Recognition of HigA by a helical minibinder

The target is killer suppression protein HigA: MDITFGTNRLEKLANDYRRCQKEMGQNRAMLYNKRLGDLRNAHTLEDVRHLPGHYHELTGDRKGQWACDLDQPYRLIFVPHQMPIPTDEDGKYIWLEITGVEVIEITDYHGK

The starting binder is a 91-residue minibinder: MSEKKRRRHRKRALEDLGGVRRAYRKLKAGERKISTFYPLAQSAVNFLYQVERWGFKLEDLVNEEDLKALANALAVAEEIQKGRKKNFKLN

Structure prediction before any mutation:
Amino acid sequence: MDITFGTNRLEKLANDYRRCQKEMGQNRAMLYNKRLGDLRNAHTLEDVRHLPGHYHELTGDRKGQWACDLDQPYRLIFVPHQMPIPTDEDGKYIWLEITGVEVIEITDYHGK
Amino acid sequence: MSEKKRRRHRKRALEDLGGVRRAYRKLKAGERKISTFYPLAQSAVNFLYQVERWGFKLEDLVNEEDLKALANALAVAEEIQKGRKKNFKLN
Repeated sequence: MDITFGTNRLEKLANDYRRCQKEMGQNRAMLYNKRLGDLRNAHTLEDVRHLPGHYHELTGDRKGQWACDLDQPYRLIFVPHQMPIPTDEDGKYIWLEITGVEVIEITDYHGK
Repeated sequence: MSEKKRRRHRKRALEDLGGVRRAYRKLKAGERKISTFYPLAQSAVNFLYQVERWGFKLEDLVNEEDLKALANALAVAEEIQKGRKKNFKLN
């Protein structure tokens, strides 16, 4: 899928692996790079659901957002490019129509 | 569309409006992060899409504060989309 970044920092860390290791440690940097590679290789957002890394939709105040795991307790938050998110006749999101995502946040499970 | 289905879609649209209200309150409280801006923008665009798609009347669902929230949210959505055009390339 096409990937954009919500901040200059997230983009710089994606494009400079040594800088990423220095800022967040070797394990988190490796997982961040791997998750980005898997997201780029996936054809649609529905396809990531089967990947290692616990890719899942978020709920509540983060409805319409997605997460996957980095090293515990950290997760990567990303969102579909399309606004609005397309829905079927039952009002369910059609993730098969999403071919681009924006990486917006690395955060712990406490959501801060 | 059946009345049961229409009530279900109305409920889902009102959930998106709830998201707009919560995110707008955070914005008014001084929160200025993408984790605030994105839920505001996405919830508003989804809400307005559902209103149009299912034939609801906006004035039946929203108050004056909601209209202010939606106007701000649409401006934020436009800024987000503009930022993506710089990084989005067709293969």

The site on HigA combines a nonpolar patch, formed by V79, P80, M83, P84, I85 and I104, with charged loops at D61 to K63 and D88 to D90. Helix 2 of the binder lies along the patch, helix 1 makes salt bridges to the loops, and helix 3 reaches target M83. All structures and binding effects described here are computed predictions, and none has been measured. Each step alters the best design so far, called the parent sequence.

The first step, N87K, replaces a binder loop residue that only grazes target E11. The replacement is predicted to make no real difference to binding. The lysine rests against target T4, and its backbone hydrogen-bonds to target E11 and N15. These peripheral contacts seem to add little, and the parent is retained.

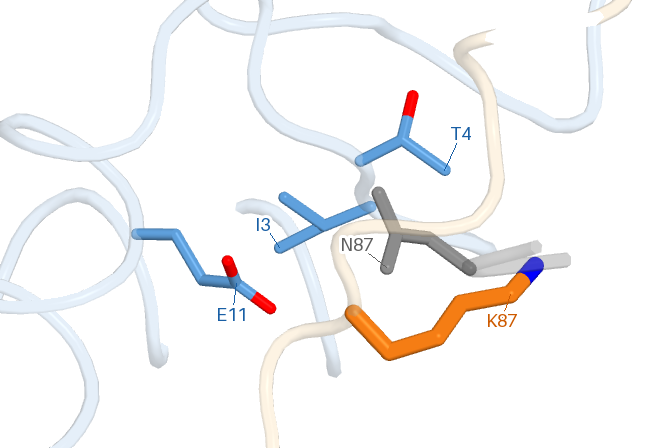
N87K near target I3, T4 and E11 (blue), with the old binder laid onto the new pose, the old side chain gray and the new one orange. Each close-up shows one of several predicted models, with close polar atoms joined by dashes; the text counts only contacts that most of the models share.

Q42V+N46S alters helix 2, where Q42 lies against target G64 and I85, and N46 hydrogen-bonds to the I85 backbone. With this variant, binding is expected to stay level with the parent. Both shorter side chains merely brush the target, suggesting that the original contacts contribute little. Neither is kept.

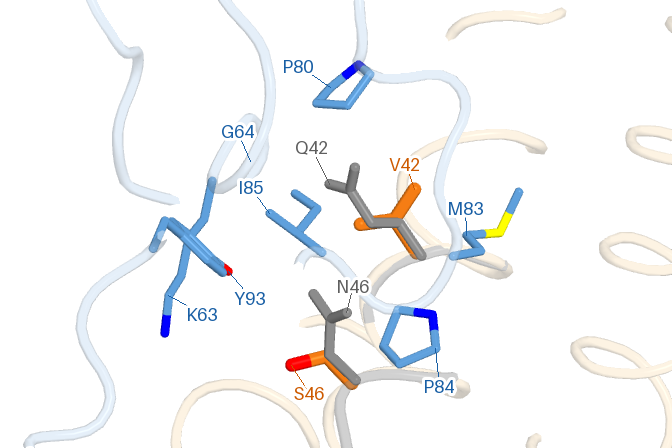
Q42V+N46S with target G64, M83, P84 and I85.

In R12N+W54V, the outgoing arginine touches target G91 and hydrogen-bonds to the D90 backbone, while the tryptophan leans on target E89. The prediction for this variant is that it binds about the same. Binder N12 bonds to the target G91 backbone instead, and V54 has no lasting contact, so the large side chains appear dispensable. The parent stands.

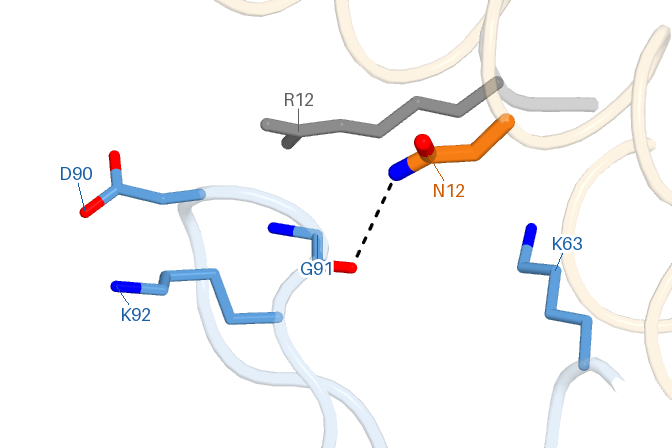
R12N with target D90, G91 and K92.

P39F replaces a helix 2 proline that scarcely reaches target D61 and Q65. Once it is in the sequence, predicted affinity is far higher, and the variant becomes the parent sequence. The phenylalanine lies across target D61, R62 and K63, and the backbone of binder S35 gains a hydrogen bond to target Q65. Charged residues have nonpolar stems that a ring can cover, and removing proline may also regularize the helix. Either effect could explain the gain in this background.

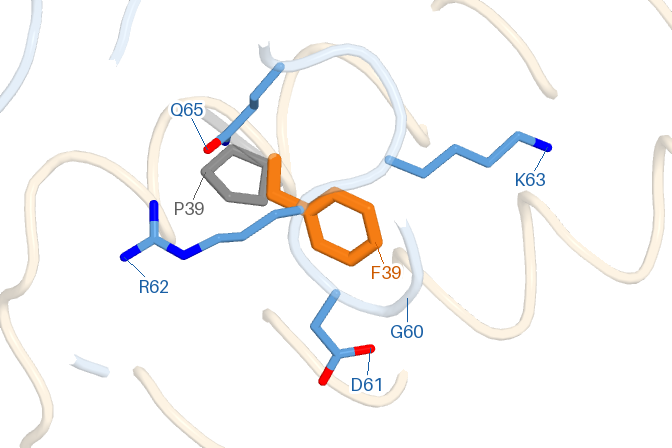
P39F with target D61, R62, K63 and Q65.

N46E+A77K changes an asparagine bonded to target Y93 and the I85 backbone, and a helix 3 alanine just within reach of target M83. The pair is modelled as leaving the binder equally potent. The glutamate keeps the Y93 bond and touches target P84, and the lysine meets M83. Binder R12 and R53 lose bonds to the target backbone, perhaps offsetting this, and the pair is set aside.

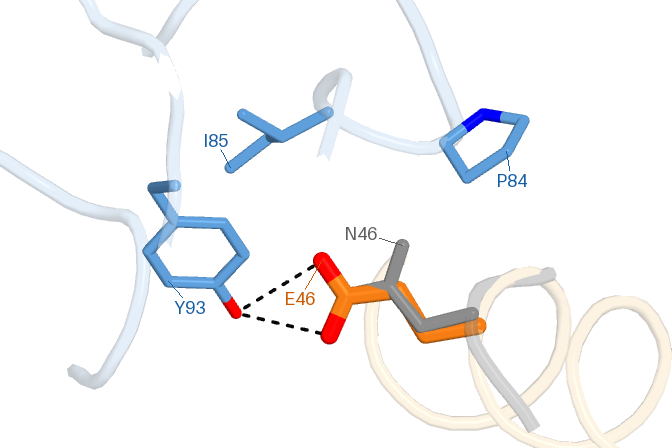
N46E with target P84, I85 and Y93.

R12K exchanges the helix 1 arginine that contacts target D90 and G91. This is predicted to make the binder no better and no worse. Lysine stays against G91 without bonding to the D90 backbone, which suggests that the bond is worth little. Arginine remains.

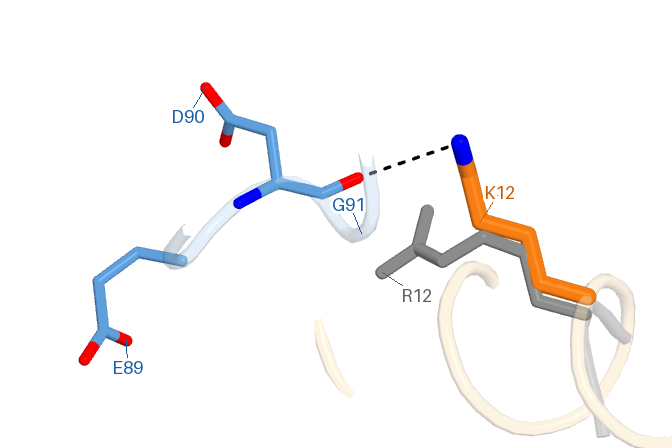
R12K with target E89, D90 and G91.

R12S+K33W removes the same arginine along with a loop lysine that sits near the like charge of target R62. Binding is expected to match that of the parent, which is retained. Neither new residue holds a target contact. Any relief of repulsion is apparently small, or is balanced by the loss of the arginine.

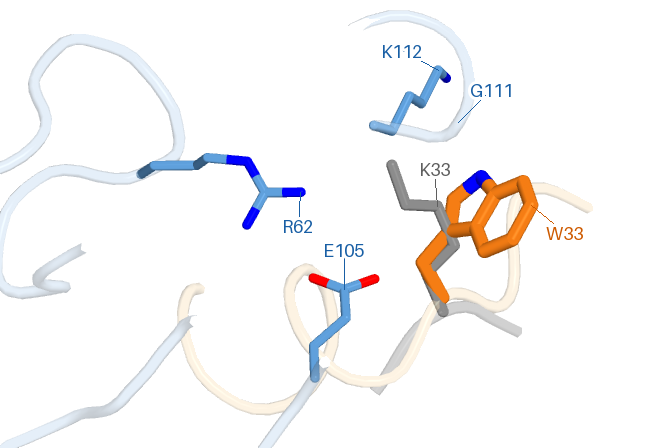
K33W with target R62, E105 and K112.

R53Q replaces a helix 2 arginine that hydrogen-bonds to both the side chain and backbone of target T87. The computed result is much the same binding. Glutamine makes no persistent contact, so those bonds may do little more than replace bonds to water. The replacement is not kept.

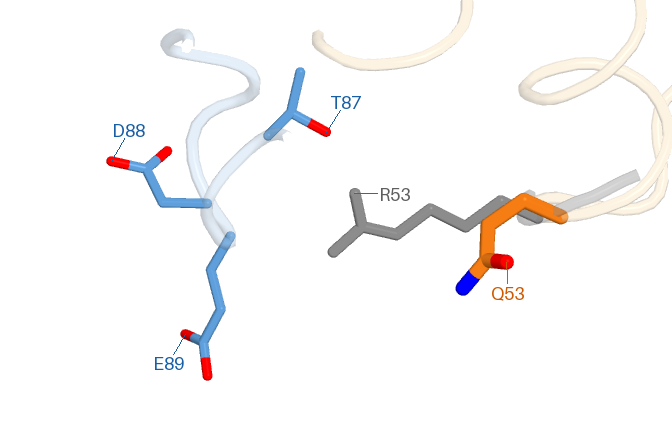
R53Q with target T87, D88 and E89.

Y38V shrinks a helix 2 tyrosine that covers target V79, E102 and I104 and hydrogen-bonds to E102. With valine in place, predicted affinity is essentially unchanged. Only the V79 contact survives, but binder Q42 now meets target M83 and binder R84 engages target H81, possibly in compensation. Tyrosine stays.

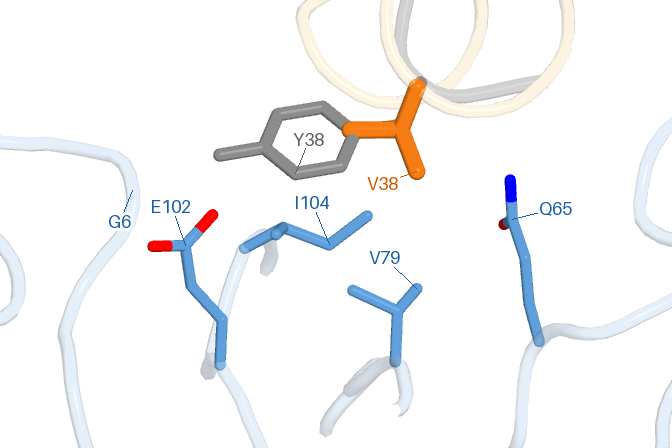
Y38V with target V79, E102 and I104.

I34V trims a helix 2 side chain that rests on target G6 and I104. The modelled binder is about as potent as its parent, which stands. Valine only skims target T7 and I104, while binder R53 gains a salt bridge to target E89. The lost packing is probably minor.

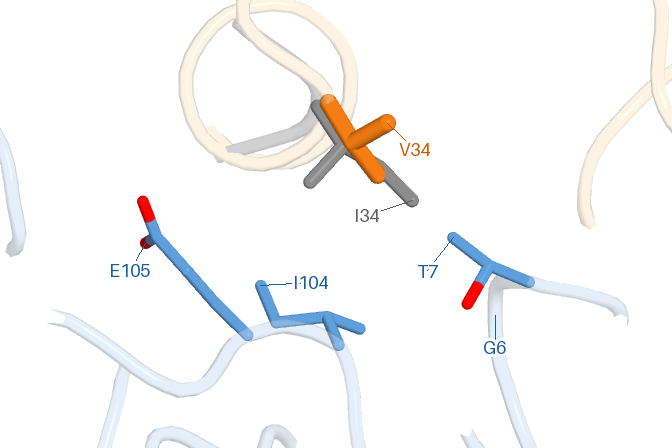
I34V with target G6, T7 and I104.

Q42Y+N46Q acts on the middle of helix 2. In the present parent, Q42 makes only glancing contact with target M83 and I85, and N46 bonds to target Y93 and the I85 backbone. The pair is predicted to make the binder bind better, and both replacements enter the parent sequence. The tyrosine nestles among target V79, P80, M83 and I85 and hydrogen-bonds to the P80 backbone. The glutamine keeps the I85 bond while lying against target P84 and I85, and binder A77 takes over from A41 against M83. Fuller coverage of the nonpolar patch is a likely cause, though the credit cannot be divided between the replacements.

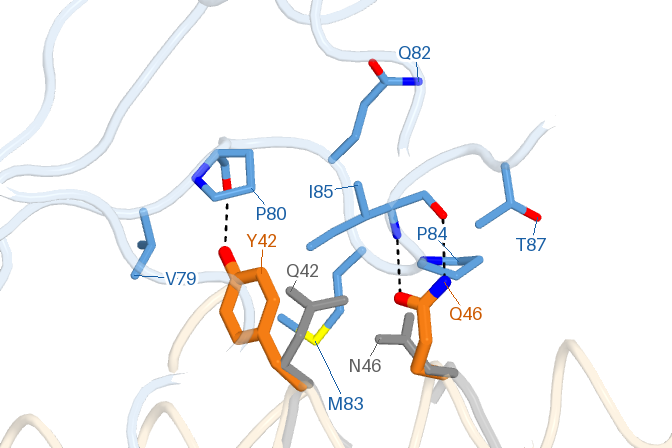
Q42Y+N46Q with target V79, P80, M83, P84 and I85.

S35H+Y42K replaces that tyrosine and a serine that hydrogen-bonds to target R62 and, through its backbone, to target Q65. For this variant, binding is expected to hold level. Histidine preserves the serine's bonds and adds packing against R62, while lysine touches target I85 and bonds to target Y93. These contacts may make up for the missing ring. The parent is unchanged.

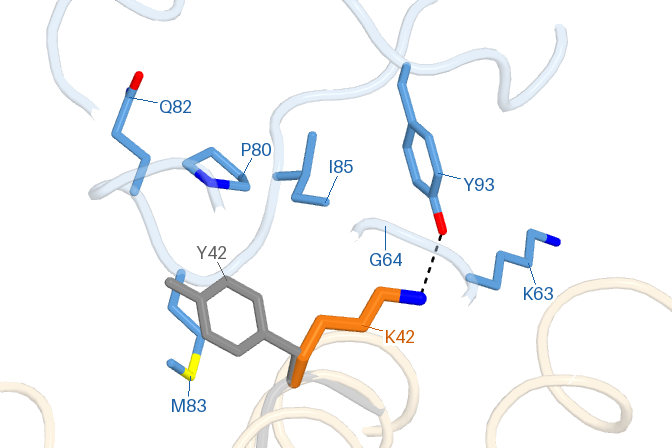
Y42K with target P80, M83, I85 and Y93.

D16L+S35H combines the same serine replacement with removal of a helix 1 aspartate that forms a salt bridge to target K63. The prediction here is for similar binding. Leucine barely reaches target Y93, and histidine both touches and hydrogen-bonds to target R62 and E105. The salt bridge seems either modest in value or compensated, and neither replacement is kept.

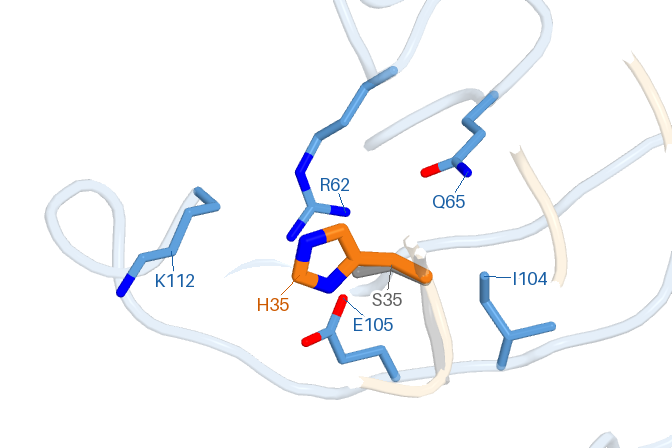
S35H with target R62, Q65 and E105.

I34V is now made in the current parent, where the isoleucine still sits on target G6 and I104. Once valine is present, computed affinity is about the same. Contact again dwindles to a light touch on target T7 and I104, implying that the extra methyl group matters little in either background. Isoleucine remains.

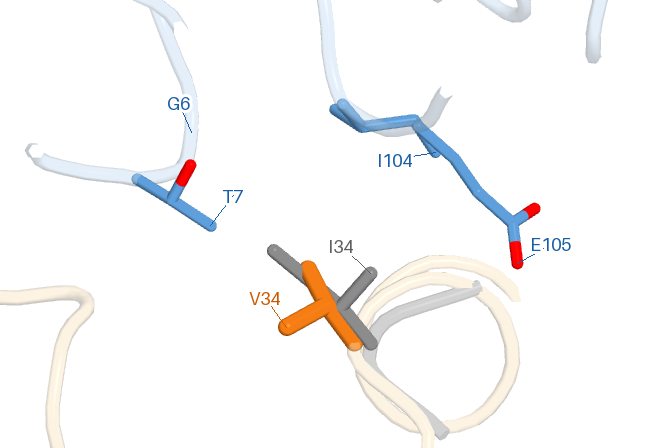
I34V with target G6, T7, I104 and E105.

F39P restores the original proline, removing the ring from target D61, R62 and K63. The reversal is predicted to leave the binder equally potent, and the parent keeps phenylalanine. Proline again hardly meets the loop, and the bond from binder S35 to target Q65 disappears. Binder Q81, R84 and F88 gain contacts with target M83, T4 and D2, respectively. These, or the presence of binder Y42 and Q46, may cushion the loss, but the contacts do not fully explain why so large a gain is not undone.

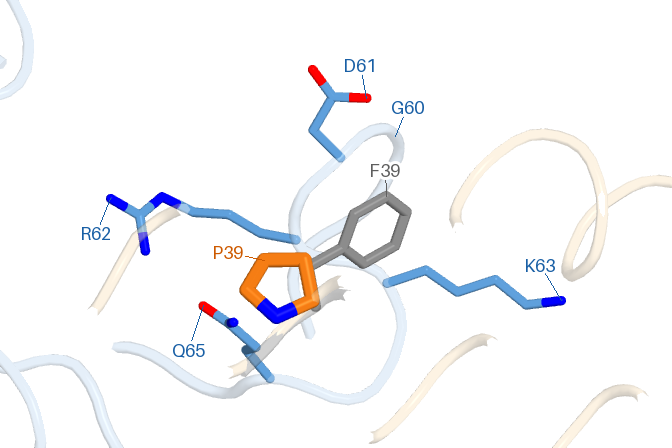
F39P with target D61, R62, K63 and Q65.

I34L changes the branching of the side chain that meets target G6 and I104. It is predicted to make the binder bind no differently. Leucine reaches the same residues, so exact shape appears unimportant here, and the parent stands.

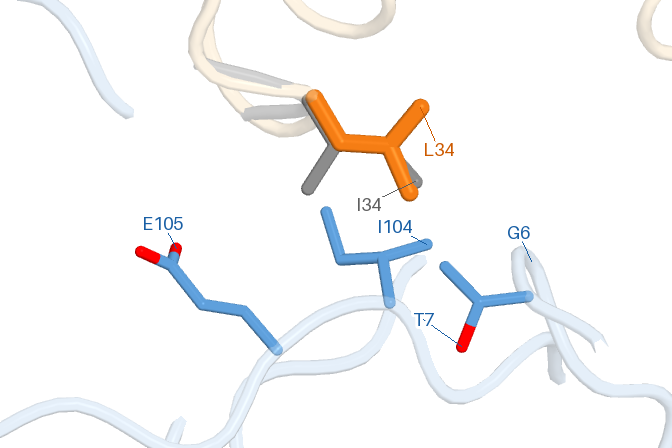
I34L with target G6, T7 and I104.

Y42Q+K85F takes the tyrosine out of the nonpolar patch and replaces a binder loop lysine that has no regular target partner. Binding is again expected to stay level. Glutamine retains only the contact with target I85, and phenylalanine grazes target G6. Binder A41 returns to target M83, and binder Q81 bonds to the target H81 backbone. With binder Q46 present, the tyrosine seems not to be essential, although it stays in the parent.

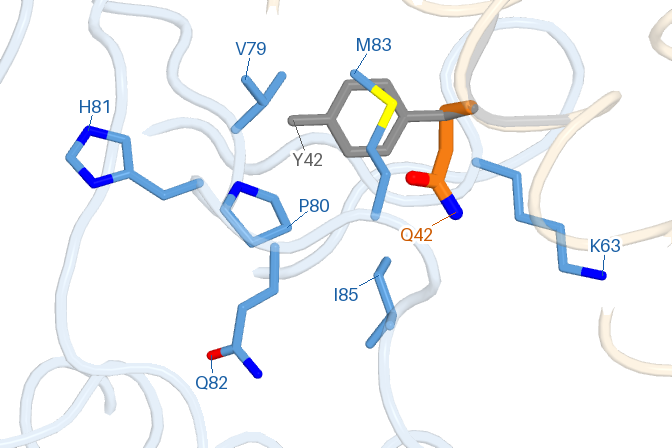
Y42Q with target V79, P80, M83 and I85.

H9R+A77M replaces a helix 1 histidine that touches target D90 and bonds to the E89 backbone, together with the alanine against target M83. In the prediction, this variant binds about as well as the parent and is not adopted. Arginine only brushes E89. Methionine meets M83 as binder I80 loses it, probably trading one contact for another.

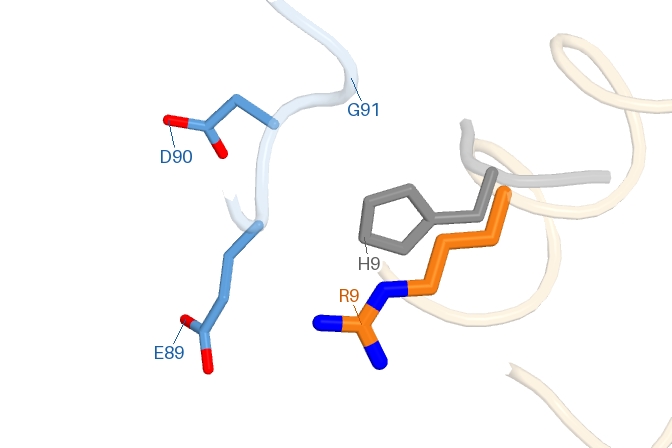
H9R with target E89, D90 and G91.

Y42H puts a smaller ring in place of the tyrosine lying among target V79, P80, M83 and I85. With histidine in the sequence, predicted affinity is little changed. The ring settles against target G64, I85 and Y93 and hydrogen-bonds to Y93, apparently a comparable way to occupy this space. Tyrosine is retained.

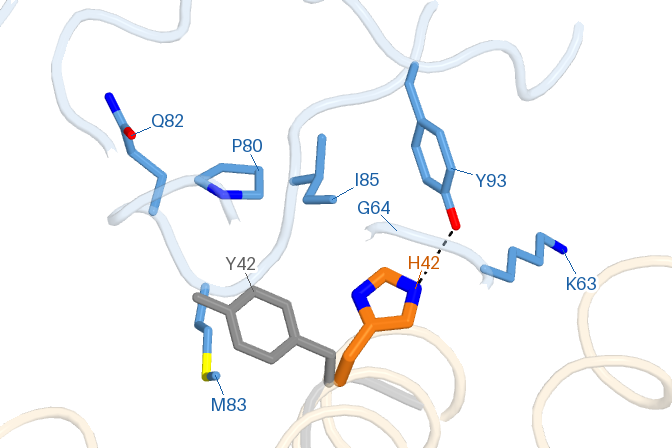
Y42H with target G64, M83, I85 and Y93.

The best design overall carries P39F+Q42Y+N46Q. Its interface is modelled with confidence, and it is predicted to bind far better than the start. Its sequence is: MSEKKRRRHRKRALEDLGGVRRAYRKLKAGERKISTFYFLAYSAVQFLYQVERWGFKLEDLVNEEDLKALANALAVAEEIQKGRKKNFKLN

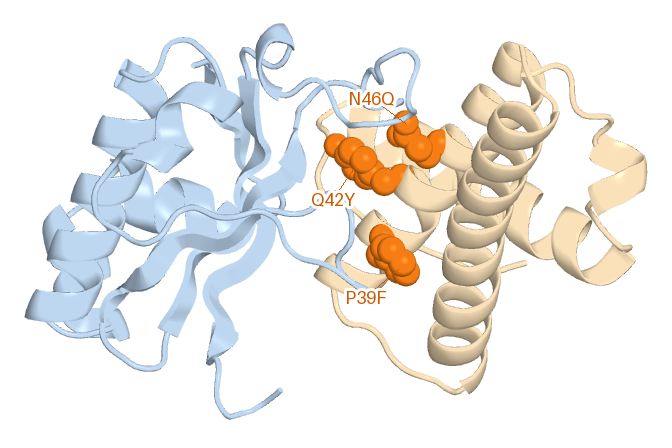
The final complex, with HigA pale blue, the binder pale orange and the side chains that differ from the start as orange spheres.

The predictions favor a binder whose helix 2 covers both the nonpolar patch of HigA and the loop from D61 to K63. Phenylalanine at binder position 39 suits that loop. Tyrosine at 42 together with glutamine at 46 suits the stretch from target V79 to I85, combining packing with hydrogen bonds to the backbone. These preferences depend on context: in the best design, position 39 tolerates proline and position 42 tolerates several polar side chains, while the effect of Q46 alone is untested.

Around this core, binder position 34 accepts isoleucine, leucine or valine, and position 38 accepts tyrosine or valine. Binder V45, Y49 and I80 offer nonpolar surface to target M83 and P84, though they are never varied. No replacement is predicted to weaken binding clearly, so what to avoid is chiefly unproductive change: exchanging polar contacts along the target's acidic loop, enlarging side chains in the binder's loops, or adding bulk where target M83 is already covered.